# Mutational analysis of a minibinder against FliW

The target is the flagellar assembly factor FliW from Bacillaceae: MKIATKHFGHVEVDETKLLKFHNGLPGFEMYTTYALIPVDESAVYFALQSVEAAGVALIVSSPYLFFKEYAFDVDENTKQELGLTSADDVLVYNVLTLREPFKDSTMNLQAPVIINVKNRKSKQLILNDQSYQTRHLLVNGQEGGGSRVNP

The starting design is a minibinder of 67 residues: MKVYYLLIIQAAPPSSDSFRMEPKYESFKFKTLEDAEKAREEEKKKYNPEFVEYGQTNLRIVEKEEN

Computed backbone of the complex, before any changes:
Amino acid sequence: MKIATKHFGHVEVDETKLLKFHNGLPGFEMYTTYALIPVDESAVYFALQSVEAAGVALIVSSPYLFFKEYAFDVDENTKQELGLTSADDVLVYNVLTLREPFKDSTMNLQAPVIINVKNRKSKQLILNDQSYQTRHLLVNGQEGGGSRVNP
Amino acid sequence: MKVYYLLIIQAAPPSSDSFRMEPKYESFKFKTLEDAEKAREEEKKKYNPEFVEYGQTNLRIVEKEEN
Repeated sequence: MKIATKHFGHVEVDETKLLKFHNGLPGFEMYTTYALIPVDESAVYFALQSVEAAGVALIVSSPYLFFKEYAFDVDENTKQELGLTSADDVLVYNVLTLREPFKDSTMNLQAPVIINVKNRKSKQLILNDQSYQTRHLLVNGQEGGGSRVNP
Repeated sequence: MKVYYLLIIQAAPPSSDSFRMEPKYESFKFKTLEDAEKAREEEKKKYNPEFVEYGQTNLRIVEKEEN
């Protein structure tokens, strides 16, 4: 299917891989269906793009590319809500706030987005660990990142 | 002298008693880019293609100057 996006124009997406956020995302609760669109060929940065609103997208990446010690547990209620039976079925993304210069860019480690690859049910969690905040500098977590996003 | 590392970054295998999401890191050193690229293609075969495509199993080659 083709979807309209503010920043990528019209993009062809695989309908079988659309993500289902039953309660949406914080601040965008009315939008329940998203696509992951690669920002470039690196497979590092993705747009979590609403298929319902072209202007609604978040830039995301795997936290494990930047923060070697990042770890959290998925609680029982979330496992039941998402139908999770194996951790091998879980994708993990965290939201980026990209800045110019890139060295000022941050990742939200307090609120990972998790996806069950088998049924596409997805949710943004809020972690209770006080060491995980909403604005962790990417450059402090790891040397160099992938491709730049946004001029 | 330039050396090449194949870095593989993925979530660790789950425990039977919990869903603990945490990284697993592996690195492999090569003297040439060609060998590192061959190794990356063989390693990709071991992983779920969707996880590779969507950056959840990341296999990248990093060039470093070795003293």

The site is largely hydrophobic. A binder loop carrying Phe19 and Met21 pairs with the backbone of target Phe72 and Val74, beside the helix bearing target Tyr64 and Leu65. The binder's second helix rests on target Leu36, Phe46 and Leu91. Every structure and effect described here is predicted, and none rests on measurement. Each design mutates the parent, meaning the best binder so far, which changes only where stated.

1. F19Y + E50W + Y54Q alters Phe19, which lies between target Val74, Leu84 and Val90; Glu50, which pairs with target Arg120; and Tyr54, which covers target Leu36 and Phe46. Where these mutations are made, predicted affinity slips. Tyr19 gains a hydrogen bond to the target backbone, but the salt bridge at 50 and the aromatic packing at 54 disappear, and either loss could be responsible.

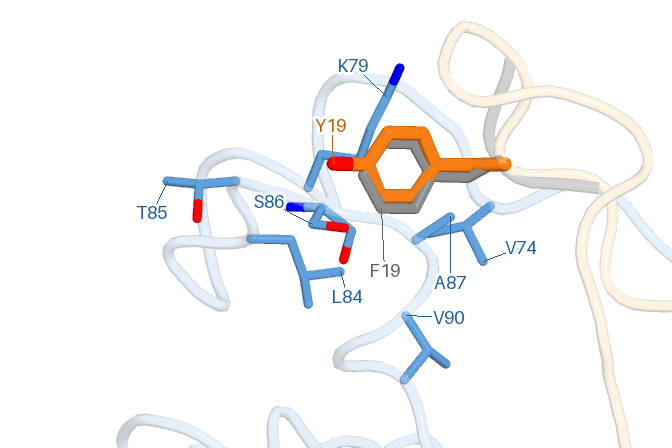
F19Y, with the old side chain gray, the new one orange, and target residues including Val74, Leu84 and Ser86 blue. Dashes in these pictures mark polar contacts in a single prediction; some don't hold up in repeat predictions, and the text doesn't count them.

2. Y25I + F51E + Q56G replaces Tyr25, which touches target Tyr64 and Lys68; Phe51, on target Leu91 and Val117; and Gln56, along target Leu91 to Tyr93. Introduced together, they are a large setback for predicted binding. No reliable complex emerges. A charge on a hydrophobic patch is a plausible cause, though it is not isolated.

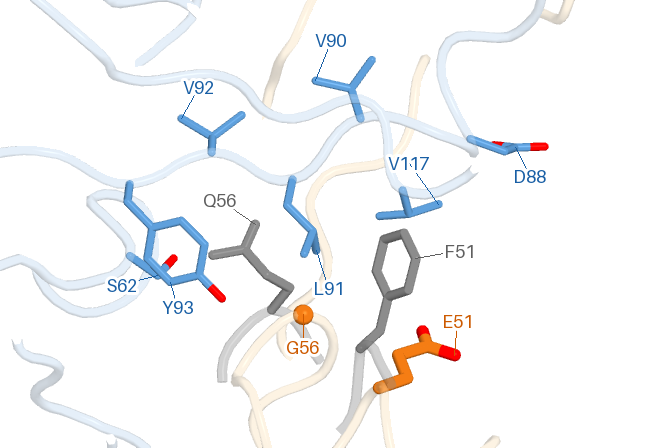
Q56G and F51E near target Leu91, Val92, Tyr93 and Val117.

3. F51Y + G55H + Q56W enlarges Phe51 and Gln56, both on target Leu91, and Gly55, which grazes target Ala43 and Phe46. Carrying them, the binder forms a far weaker modelled interaction than the parent. Its placement is uncertain, perhaps because the added bulk does not fit.

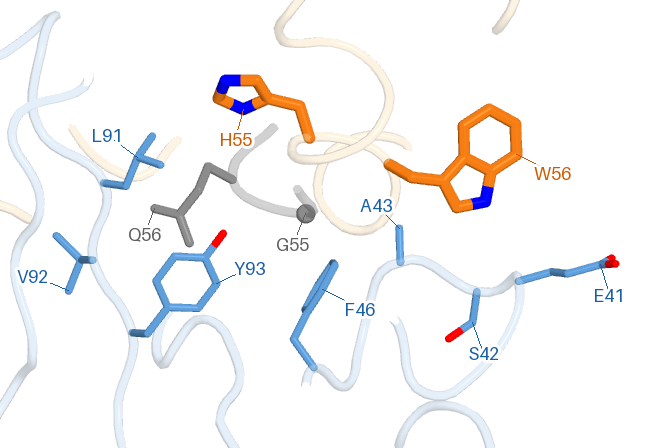
Q56W and G55H laid onto the parent's pose, near target Ala43, Phe46 and Tyr93.

4. P23V changes a strand proline resting on target Tyr64. It is predicted to be binding-neutral. Valine keeps that contact and reaches target Lys68, while binder Tyr25 loses a hydrogen bond, so the changes may cancel.

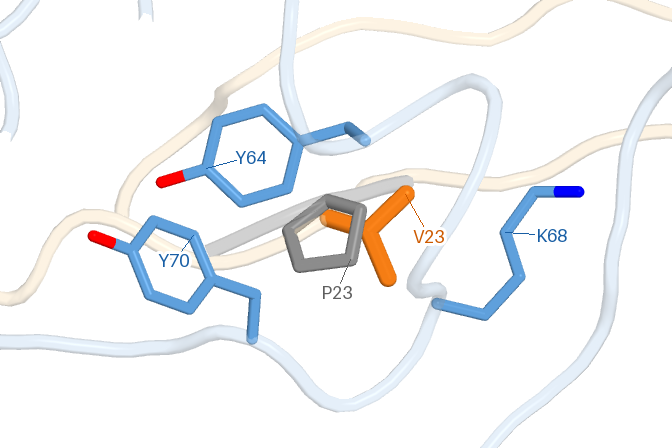
P23V near target Tyr64, Lys68 and Tyr70.

5. P13K + R20H + M21W affects Pro13, just reaching target Asp88; Arg20, paired with target Asp73; and Met21, nestled among target Phe72, Val74, Val90 and Val92. With these mutations, computed affinity falls steeply, and the binder cannot be placed with confidence. An oversized tryptophan or the removal of the arginine's charge may contribute.

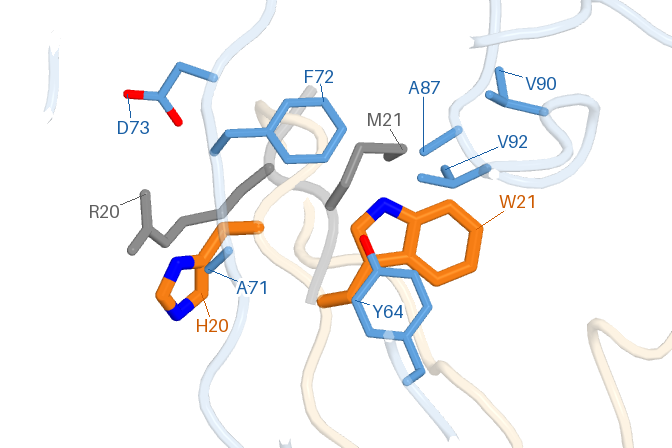
M21W and R20H near target Phe72, Asp73, Val90 and Val92.

6. F19W enlarges the ring lying among target Val74, Lys79, Leu84 and Val90. In this binder it is a setback for predicted binding. Tryptophan loses target Val90, and binder Ile9 and Met21 lose contacts with target Tyr64, suggesting that the larger ring shifts the binder.

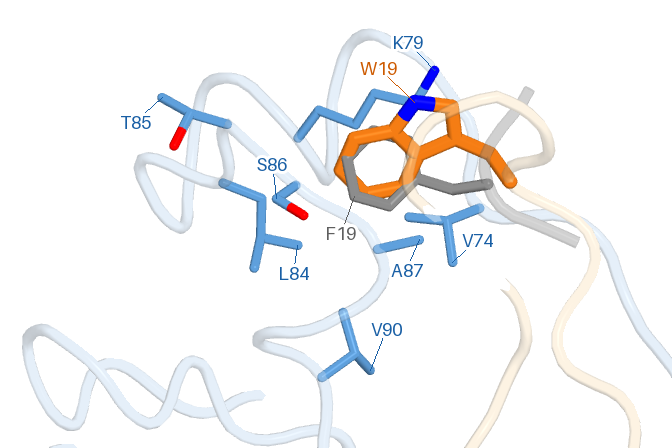
F19W near target Val74, Lys79, Leu84 and Val90.

7. F19H puts a smaller, polar ring in the same pocket. The resulting interaction is modelled as weaker than the parent's. Histidine keeps the backbone hydrogen bond but packs only against target Asp73 and Lys79, probably leaving the hydrophobic surface poorly covered.

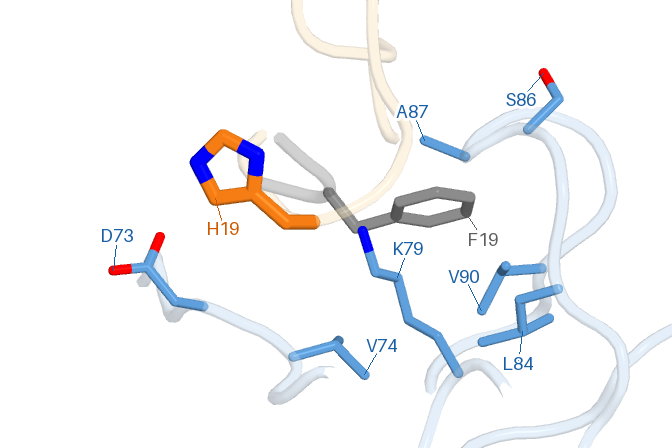
F19H near target Asp73, Val74, Lys79 and Leu84.

8. Q56G removes a side chain that lies along target Leu91 to Tyr93 and hydrogen-bonds to the backbone there. It is a predicted gain for binding and becomes the parent. Glycine scarcely reaches the target, but binder Pro13 and Phe51 now meet target Ala87 and Asp89, respectively. A smaller, freer loop residue may let its neighbours settle. The loss in design 2 therefore probably involves its other mutations.

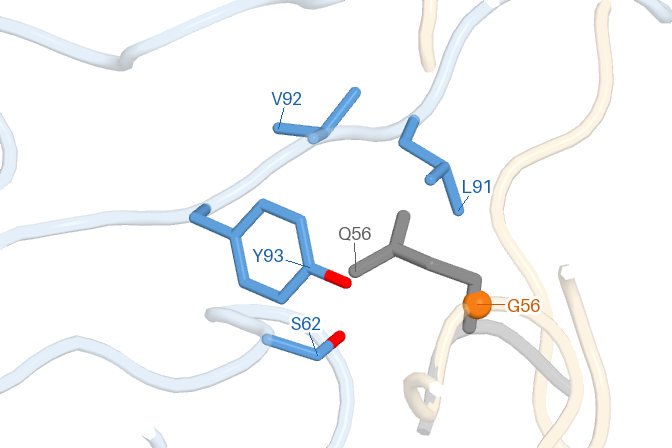
Q56G near target Leu91, Val92 and Tyr93.

9. I9T + P23Y + N58K changes three residues that together cover target Tyr64 and Leu65. Where they are mutated, expected affinity drops sharply. Tyr23 adds target Lys68 and Lys58 bonds to the backbone of target Ser42, but Thr9 nearly leaves the surface and binder Met21 loses contacts. Poorer hydrophobic packing may outweigh the additions.

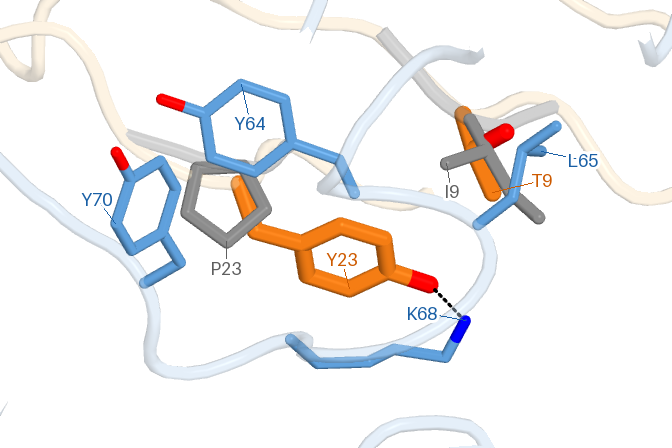
P23Y and I9T near target Tyr64, Leu65 and Lys68.

10. R20K replaces the arginine that touches target Ala71 and forms a salt bridge with target Asp73. Introduced into the parent, it sets predicted binding back. Lysine touches the aspartate without bridging to it, and neighbouring binder Met21 loses contacts. Arginine's reach and geometry appear to matter beyond its charge.

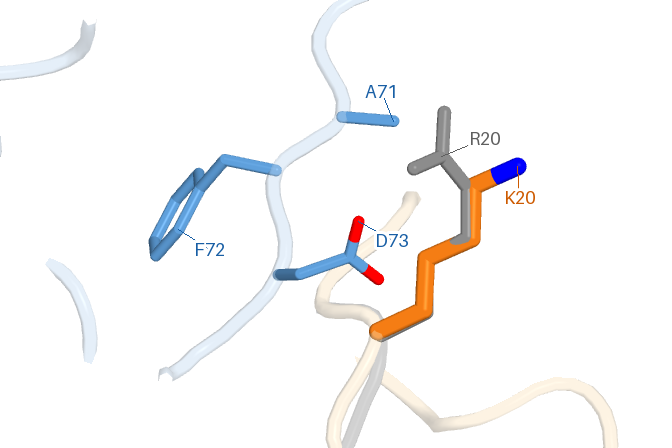
R20K near target Ala71, Phe72 and Asp73.

11. P23G removes the proline ring from target Tyr64. Carrying it, the binder forms a stronger computed interaction than the parent, and the mutation is kept. Glycine itself makes little contact, but binder Tyr25 now leans on target Tyr64 and bonds to the backbone of target Lys68. Extra room or flexibility, which valine would not offer, may allow this.

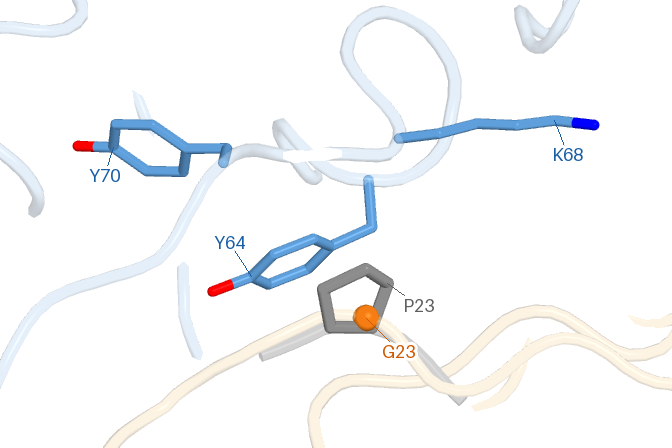
P23G near target Tyr64, Lys68 and Tyr70.

12. M21F replaces the methionine lying against target Phe72, Val90 and Val92. It is binding-neutral in the prediction. The ring adds target Val74 and Ala87, while binder Phe19 gives up packing against target Val74 and Thr85, so the two may simply trade surface.

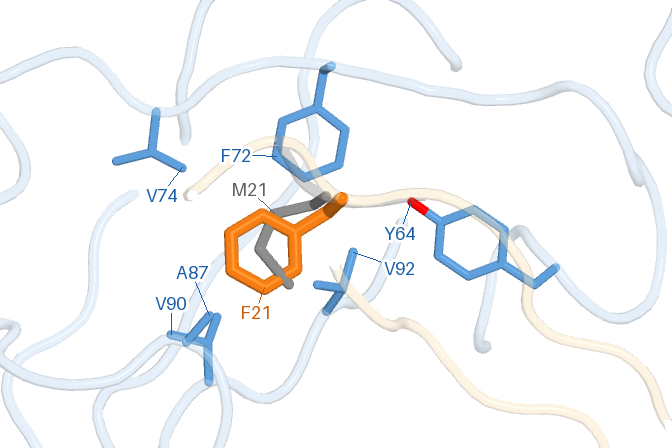
M21F near target Phe72, Val74, Val90 and Val92.

13. M21G + Y54F + R60F changes Met21 in that pocket, Tyr54 on target Leu36 and Phe46, and Arg60, which skims target Leu65 and Arg148. With all three, predicted affinity plunges, and no dependable pose remains. Emptying the methionine's pocket is a likely, but unisolated, cause.

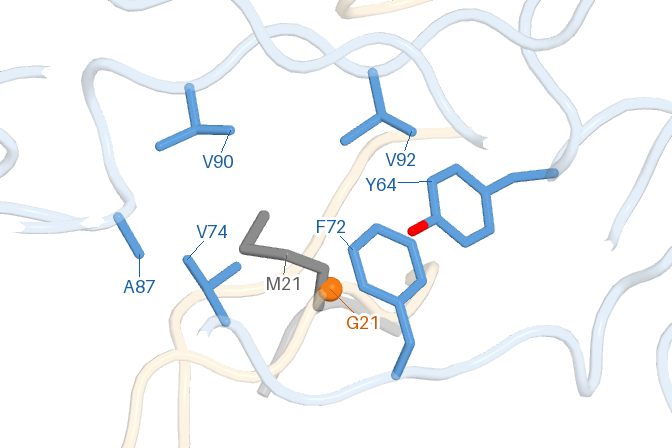
M21G near target Phe72, Val74, Val90 and Val92.

14. S27E changes a strand serine with no persistent target contact. Introduced here, it is a setback for modelled binding. Glutamate also makes no lasting contact. Binder Ile9 and Ala11 lose their hold on the target helix as binder Gln10 engages it, but the contacts do not explain why.

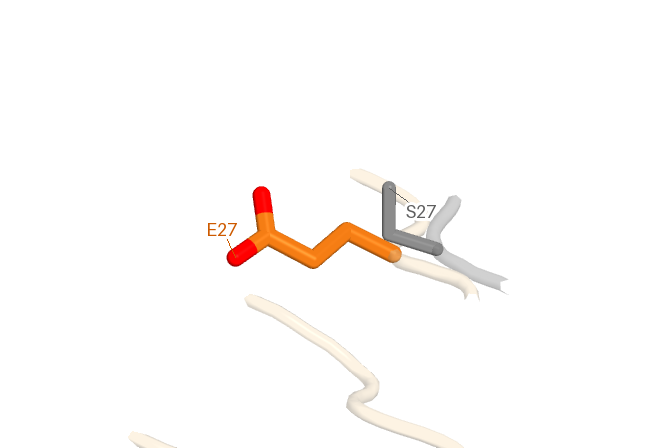
S27E, with no target residue close enough to be drawn.

15. S18V + R40Y + V62I alters Ser18, which brushes target Ala87, and two residues without stable contacts. The predicted interaction roughly matches the parent's. Binder Ser16 gains a backbone hydrogen bond to target Ala87, but the new side chains remain peripheral, which probably explains the tolerance.

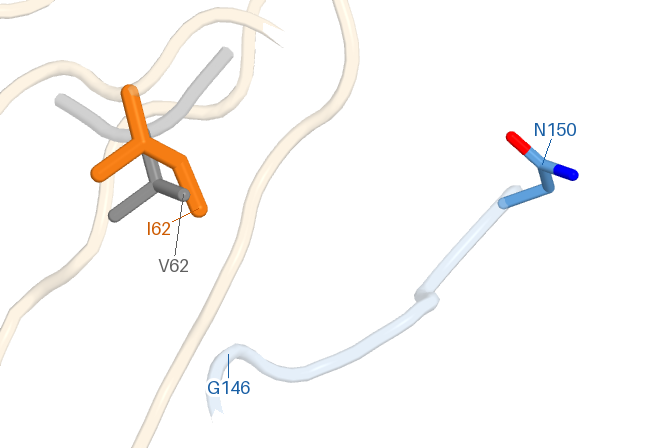
V62I with target Gly146 and Asn150.

16. I9L + Y54F + R60W changes Ile9 on target Tyr64 and Leu65, Tyr54 on target Leu36 and Phe46, and the peripheral Arg60. The combination is a large predicted loss for binding. Phe54 keeps the tyrosine's contacts, Leu9 loses target Tyr64, and Trp60 presses on target Val44, Leu65 and Arg148. Like design 13, it combines Y54F with an aromatic residue at 60, so the causes cannot be separated.

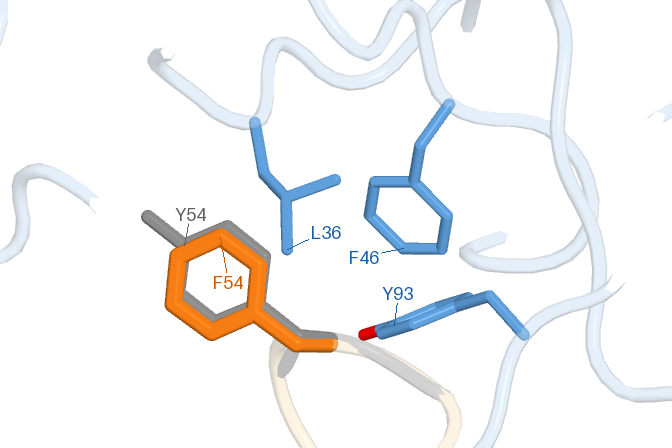
Y54F near target Leu36, Phe46 and Tyr93.

17. F19Y adds a hydroxyl to the ring between target Val74, Lys79 and Leu84. Where it is made alone, predicted affinity is preserved. New hydrogen bonds to the backbone of target Thr85 and Ser86 may offset reduced packing. Although the parent differs, this points to E50W or Y54Q as the liability in design 1.

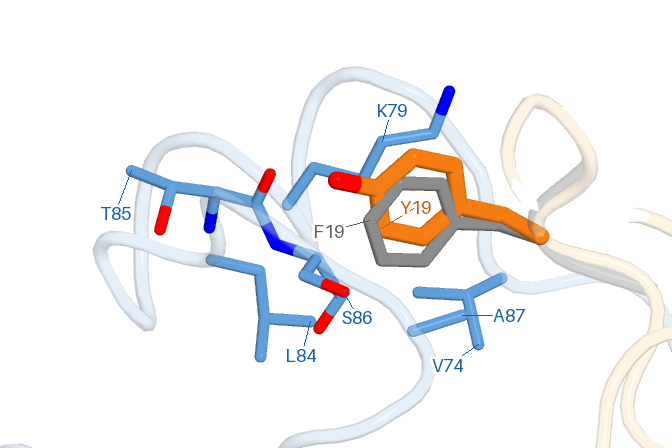
F19Y near target Val74, Leu84, Thr85 and Ser86.

18. M21F + Y25Q + R60L changes Met21 beside target Phe72, Tyr25 on target Tyr64 and Lys68, and Arg60 near target Leu65. Introduced together, they improve predicted binding and are retained. Phe21 again adds target Val74 and Ala87, while Gln25 and Leu60 make only glancing contact. Since M21F alone is neutral, the gain presumably needs at least one of the others, although the contacts do not show how.

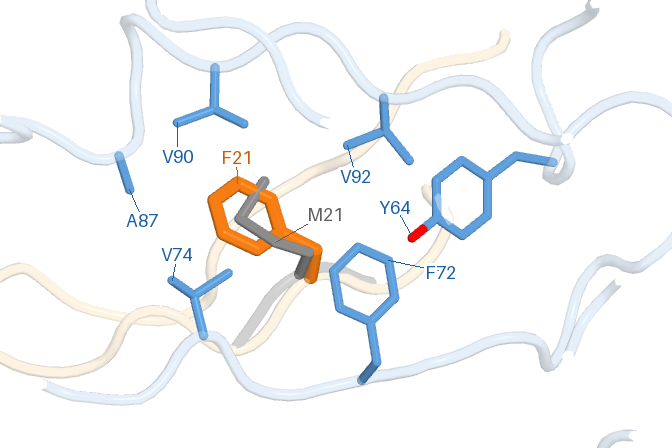
M21F near target Phe72, Val74, Ala87 and Val92.

The best binder is design 18, which carries M21F + P23G + Y25Q + Q56G + R60L and is predicted, with a confident interface, to bind far better than the start: MKVYYLLIIQAAPPSSDSFRFEGKQESFKFKTLEDAEKAREEEKKKYNPEFVEYGGTNLLIVEKEEN

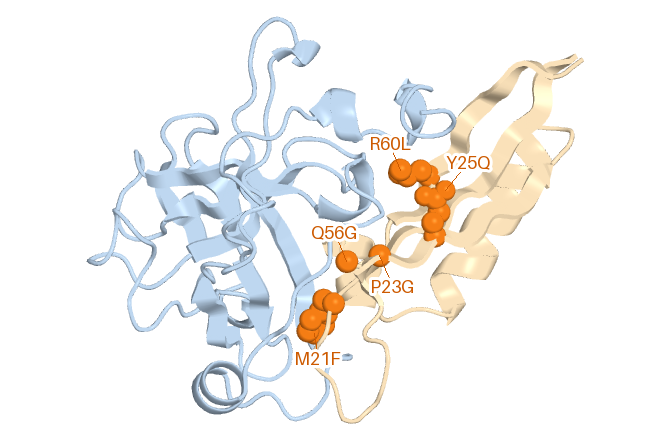
The final complex, with the target pale blue, the binder pale orange and side chains that differ from the start as orange spheres.

Against FliW, the predictions favor a binder loop paired with the backbone of target Phe72 and Val74. Its preferred side chains are phenylalanine or tyrosine at 19, arginine at 20 for target Asp73, and methionine or phenylalanine at 21. The best design also keeps Ile9 on target Tyr64 and Leu65, Glu50 between target Lys17 and Arg120, and Phe51 and Tyr54 on the target's hydrophobic strands, although these positions are only mutated in combination. Glycine is favored at binder positions 23 and 56, even though it gives up direct contacts, and glutamine at 25 with leucine at 60 is favored alongside Phe21.

The predictions disfavor tryptophan or histidine at 19, lysine at 20 and glutamate at 27. Less certainly, since the evidence comes from combined mutations, they also disfavor glycine or tryptophan at 21, a negative charge at 51, and bulky rings at 55, 56 or 60.